Reshaping a nanobody against the RRM domain of fruit fly nuclear RNA export factor 1

A tryptophan, flanked on its strand by a tyrosine and an arginine, was the bulkiest residue of the site. Beside it lay a hydrophobic loop and a helix bearing both charges, all in the RRM domain of Drosophila melanogaster nuclear RNA export factor 1.

The target's sequence was: WYQVTLQNAQIYEKETLLSALLAAMSPHVFIPQYWRVERNCVIFFTDDYEAAERIQHLGKNGHLPDGYRLMPRVRSGIPLV

The starting nanobody was: QVQLVESGGGLVQTGDSLRLSCAASGRTSSIYLMGWFRQAPGKERELVAAIFVSSGNTYYADFAKGRFTISRDNAKNMLYLRMSSLKPEDTAVYYCAAYIVIPIGRADNFSLYWGQGTQVTVSS

Every structure and change in binding came from computer prediction, with nothing measured at the bench. Numbering ran sequentially along each chain, without an antibody scheme. Each round modified the best design so far, the reference, and was compared with it.

Round one put glutamate in place of the binder's Tyr32, in CDR1, and tyrosine in place of Arg106, in CDR3. Tyr32 had rested on target Lys14 and Leu18, while Arg106 formed a salt bridge with target Glu38. The pair was predicted to be tolerated, and the reference stayed. Both new side chains only grazed the target, but the binder's framework Leu47 gained packing and a backbone hydrogen bond with target Pro27, perhaps offsetting the losses.

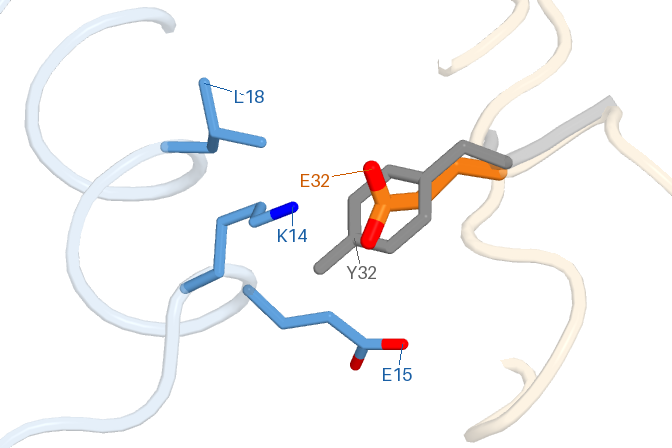
Glutamate in place of Tyr32 near target Lys14, Glu15 and Leu18, with the old side chain gray, the new one orange and target residues blue. Each close-up shows one of several predicted models, with close polar atoms joined by dashes; only those that persist from model to model count as bonds in the text.

Round two tried leucine in place of both Tyr59, in CDR2, and Ile104, in CDR3. The tyrosine had touched target Ala23, and the isoleucine had no lasting contact. This design outperformed the reference in silico and replaced it. Leu59 reached target Leu22 as well as Ala23, Leu104 lay against target Tyr34, and the Leu47 contacts appeared again. Added hydrophobic packing probably helped, though neither leucine was tested alone.

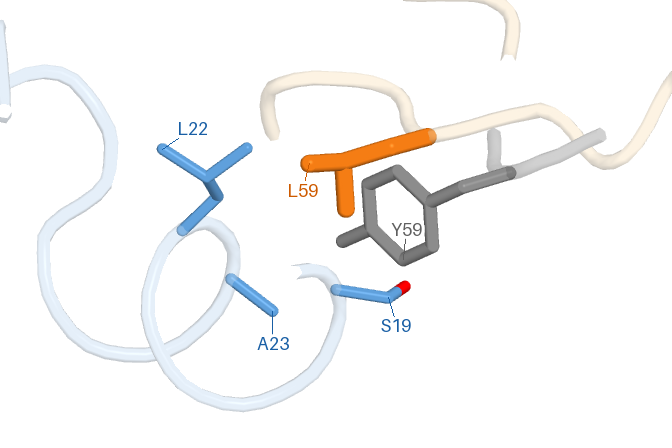
Leucine in place of Tyr59, beside target Ser19, Leu22 and Ala23.

Round three combined histidine in place of Tyr32, lysine in place of Ser55 in CDR2, and leucine in place of Tyr99 in CDR3. In the reference, Tyr32 covered target Lys14, Glu15 and Leu18 and hydrogen-bonded to the Glu15 backbone. Ser55 bonded to Glu15 too, and Tyr99 to the backbone of target Phe30. The combination was predicted to weaken binding. His32 touched only Glu15, and Leu99 traded its hydrogen bond for contact with target Ile31. Lys55 gained a salt bridge to target Glu13, apparently too little compensation.

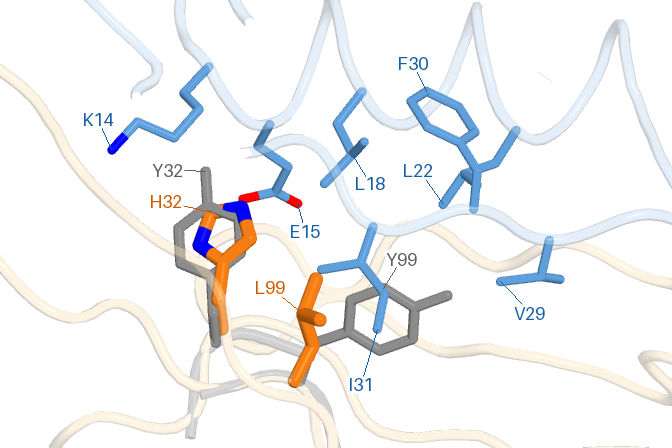
Histidine in place of Tyr32 and leucine in place of Tyr99, with target Lys14, Glu15, Leu18, Leu22, Val29, Phe30 and Ile31.

Round four placed phenylalanine in place of Asn109 and tryptophan in place of Leu112, both in CDR3. The asparagine had hydrogen-bonded to target Gln33 and the Tyr34 backbone, and the leucine had leaned on target Ile31. The variant underperformed in silico. Trp112 still met Ile31, but Phe109 merely brushed Gln33, and the binder's Leu104 and Phe110 lost contacts. The large rings may have unsettled the loop.

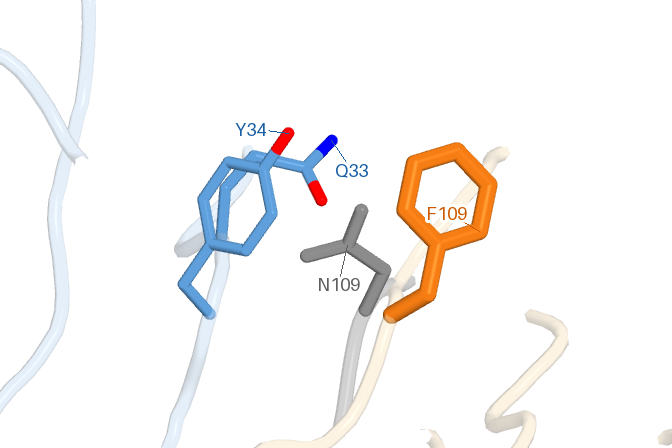
Phenylalanine in place of Asn109, next to target Gln33 and Tyr34.

Round five brought tyrosine in place of Phe52 in CDR2, and in CDR3 serine in place of Val101 and glutamate in place of Asp108. Phe52 had lain on target Glu15 and Ser19, while Val101 hardly reached target Lys14. Asp108 formed a salt bridge with Lys14 and paired its backbone with target Tyr34 and Trp35. Together these were predicted to diminish binding. Tyr52 added hydrogen bonds, Ser101 stayed marginal and Glu108 kept the aspartate's contacts, so the cause was unclear. The binder's Phe110 did lose target Leu18, and its Arg106 approached the like-charged target Arg36.

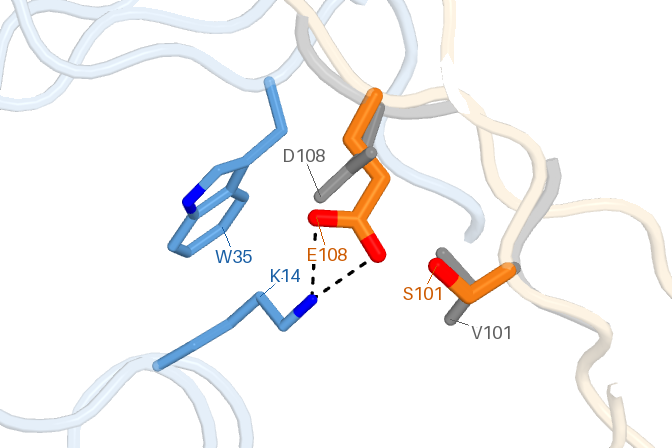
Glutamate in place of Asp108 and serine in place of Val101, with target Lys14 and Trp35.

Round six used aspartate in place of Tyr32 and arginine in place of Leu59, whose side chains had covered the target's helix at Lys14, Glu15 and Leu18, and at Leu22 and Ala23. The pair was predicted to be severely damaging. No reliable pose emerged, though charges would plausibly sit poorly against those leucines.

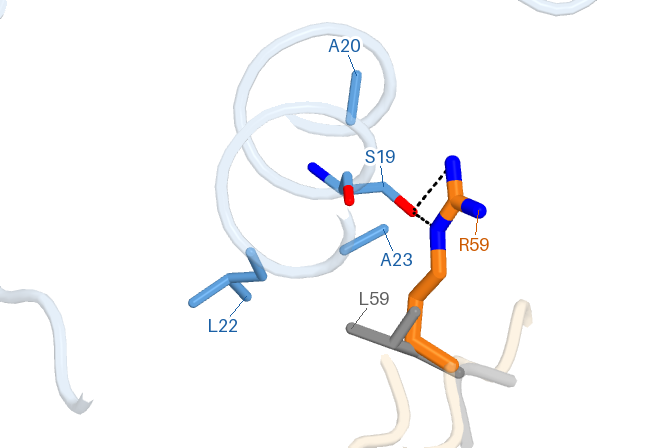
Arginine in place of Leu59, with target Ser19, Ala20, Leu22 and Ala23.

Round seven tested tryptophan in place of Tyr32, the ring that both lay on the target's helix and bonded to its backbone. The substitution was predicted to weaken binding. Trp32 still covered target Lys14, Glu15 and Leu18 but lacked the hydrogen bond, suggesting that a larger ring could not stand in for the hydroxyl.

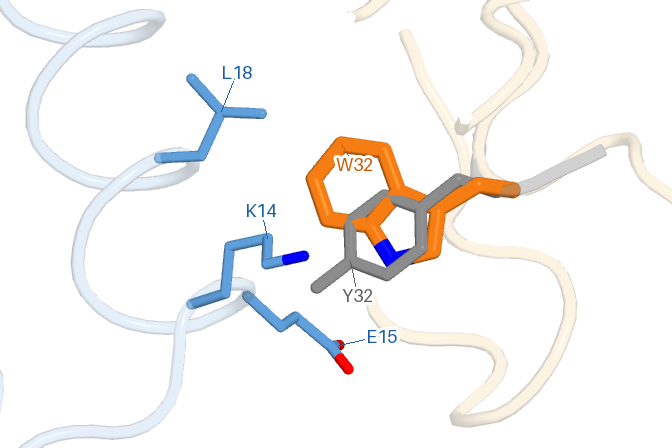
Tryptophan in place of Tyr32, against target Lys14, Glu15 and Leu18.

Round eight tested methionine in place of Phe110, a CDR3 residue touching target Lys14, Leu18, Pro32 and Trp35, with a backbone hydrogen bond to Gln33. This was predicted to boost binding and became the reference. Met110 kept Leu18 and the Gln33 bond, gave up the rest and reached target Ile31, while the binder's Tyr99 lost its bond to Phe30. A flexible hydrophobic chain may have fitted between helix and loop better than a rigid ring.

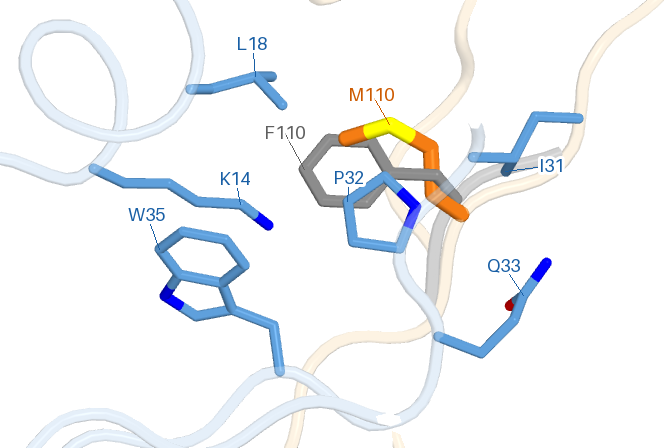
Methionine in place of Phe110, among target Lys14, Leu18, Ile31, Pro32, Gln33 and Trp35.

Round nine put glutamine in place of Phe52, which had rested on target Glu15 and Ser19. The variant underperformed badly in silico. Gln52 kept Glu15 and bonded to target Thr16, but the pose shifted. The binder's Tyr32 lost its hydrogen bond and its Leu47 left target Pro27, so the phenyl ring had probably helped to seat the whole nanobody.

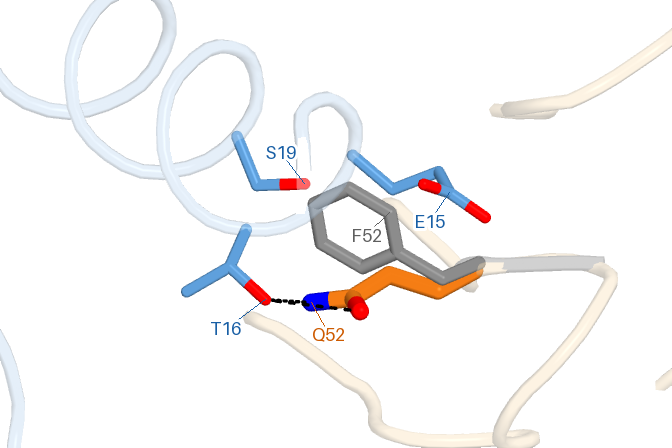
Glutamine in place of Phe52, with the old binder laid onto the new pose beside target Glu15, Thr16 and Ser19.

Round ten joined phenylalanine in place of Ala107, asparagine in place of Asp108 and tryptophan in place of Leu112. These CDR3 residues had respectively touched target Tyr34, held Lys14 while pairing with the strand, and touched Ile31. The set was predicted to diminish binding sharply. Phe107 lay on target Arg36 and Leu80 instead, and Trp112 kept Ile31. Neutral Asn108 retained the backbone pairing without the salt bridge, and the binder's Met110 lost Ile31 and Gln33. Lost charge and added bulk could both have contributed.

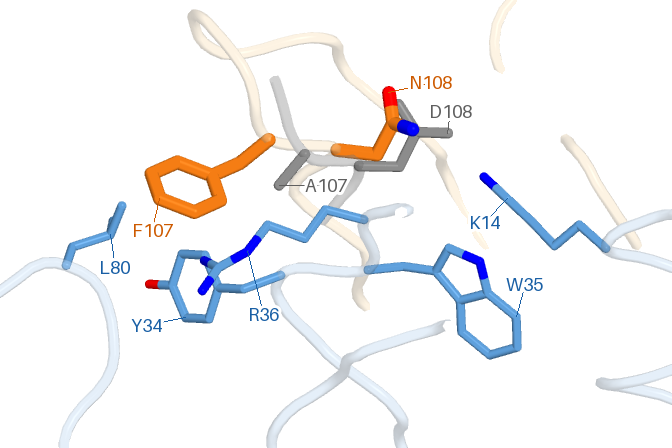
Phenylalanine in place of Ala107 and asparagine in place of Asp108, with target Lys14, Tyr34, Trp35, Arg36 and Leu80.

Round eleven tried asparagine in place of Tyr32, then lying on target Glu15 and Leu18 and bonded to the Glu15 backbone. It was predicted to be damaging. Asn32 scarcely reached Leu18, and the binder's Arg106 lost its salt bridge. Short reach seemed a likely cause, although glutamate had been tolerated here in round one, alongside another substitution in an earlier design.

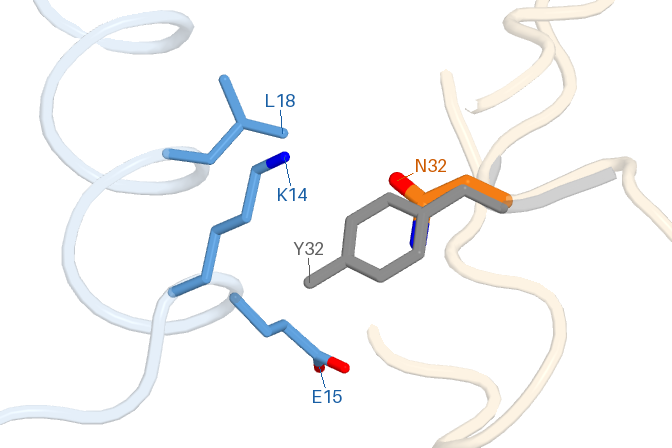
Asparagine in place of Tyr32, near target Lys14, Glu15 and Leu18.

Round twelve isolated glutamate in place of Asp108, the partner of target Lys14, Tyr34 and Trp35. It performed on a par with the reference in silico and was not adopted. Salt bridge and backbone pairing both survived, suggesting that either acid would serve and that round five's loss had involved its other substitutions.

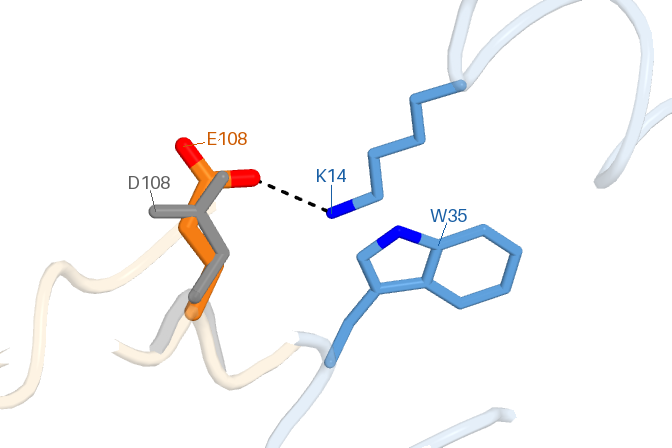
Glutamate in place of Asp108, with target Lys14 and Trp35.

Round thirteen combined asparagine in place of Tyr32, tyrosine in place of Phe52 and glycine in place of Val101. The two rings had shared target Glu15, and the valine had skimmed Lys14. The design was predicted to weaken binding greatly. Without a trustworthy pose, contacts offered no explanation, though Asn32 had already been unfavorable alone.

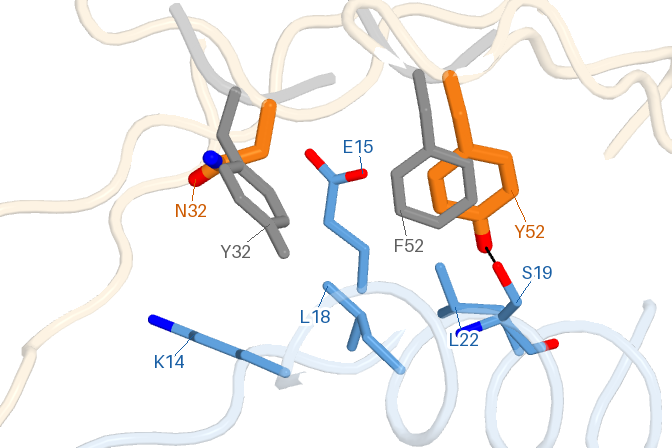
Tyrosine in place of Phe52 and asparagine in place of Tyr32, with target Lys14, Glu15, Leu18, Ser19 and Leu22.

Round fourteen put aspartate in place of Tyr99 and leucine in place of Met110. The tyrosine had lightly touched target Leu22, Phe30 and Ile31, while the methionine spanned Leu18 and Ile31. The pair fell far below the reference in silico, with no dependable pose. An acid among hydrophobic residues was a plausible cause, but the branched leucine could not be excluded.

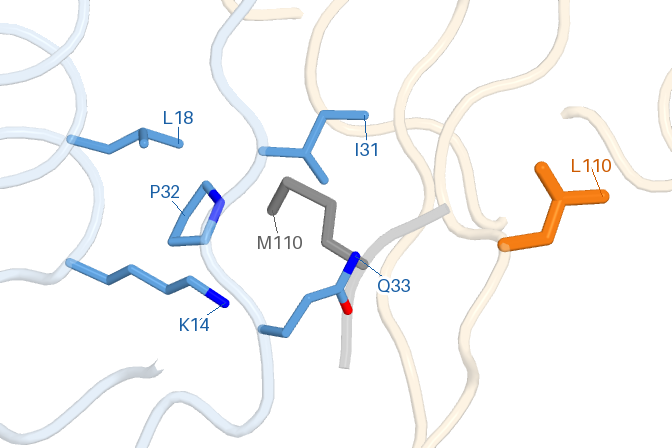
Leucine in place of Met110, with the variant laid onto the earlier design's pose beside target Lys14, Leu18, Ile31, Pro32 and Gln33.

Round fifteen introduced valine in place of each of Ile100, Asn109 and Leu112, all in CDR3. Ile100 had no persistent contact, Asn109 bonded to the backbone of target Tyr34, and Leu112 touched target Ile31. The trio was predicted to be advantageous and became the reference. Val100 stayed clear, Val109 packed against Tyr34, Val112 kept Ile31, and the binder's Tyr99 settled onto Ile31 too. Compact side chains may have suited this stretch, where round four's rings had not, though no single valine could be credited.

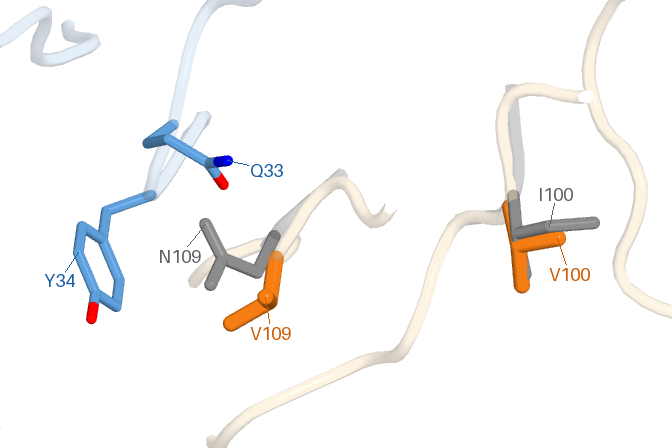
Valine in place of Asn109 and of Ile100, with target Gln33 and Tyr34.

Round sixteen tested phenylalanine in place of Tyr99, now resting on target Ile31. It was predicted to be strongly damaging. Phe99 only brushed target Phe30 and Ile31. The missing hydroxyl may have positioned the ring, but it had made no hydrogen bond to the target in this reference, so the size of the loss went unexplained.

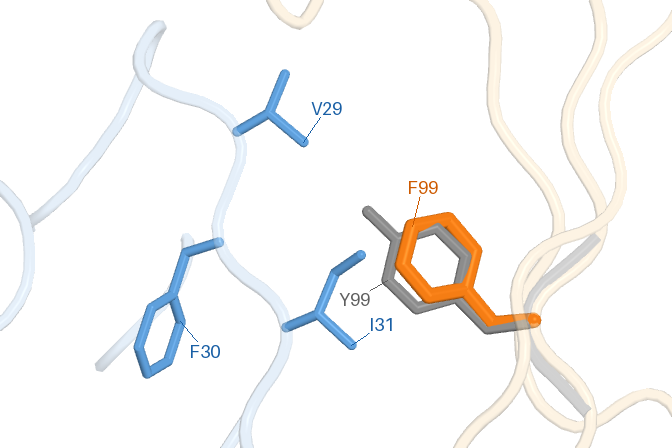
Phenylalanine in place of Tyr99, near target Val29, Phe30 and Ile31.

The best design was therefore that of round fifteen, carrying Leu59, Val100, Leu104, Val109, Met110 and Val112. It far outperformed the starting nanobody in silico, with a confidently predicted interface.

Its sequence was: QVQLVESGGGLVQTGDSLRLSCAASGRTSSIYLMGWFRQAPGKERELVAAIFVSSGNTLYADFAKGRFTISRDNAKNMLYLRMSSLKPEDTAVYYCAAYVVIPLGRADVMSVYWGQGTQVTVSS

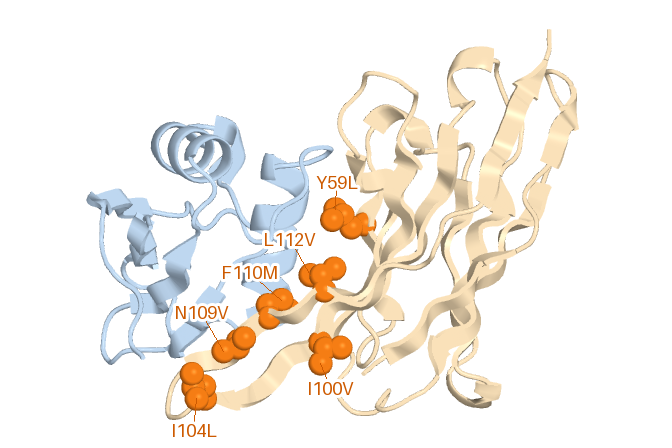
The final complex, with the target pale blue, the binder pale orange and side chains that differ from the start as orange spheres.

Along the target's helix, the predictions favored the binder's Tyr32 over Lys14, Glu15 and Leu18, its Phe52 on Glu15 and Ser19, and a leucine at binder position 59 against Leu22 and Ala23. The binder's Ser55 and Asn57 added hydrogen bonds to Glu15. At the strand, they favored an acid at binder position 108, bridging to Lys14 while its backbone paired with Tyr34 and Trp35, and the binder's aliphatic Leu104, Ala107 and Val109 around Tyr34. Target Ile31 was best served by the binder's Tyr99, flexible Met110 and compact Val112, while framework residues covered target Pro27 and Val29.

The predictions argued against glutamine at binder position 52, losing the hydroxyl of Tyr99, and most replacements of Tyr32. On the weaker evidence of combined substitutions, they also disfavored large rings at binder positions 107, 109 and 112, a neutral residue at 108, and charges at 59 or 99, facing the target's hydrophobic patches.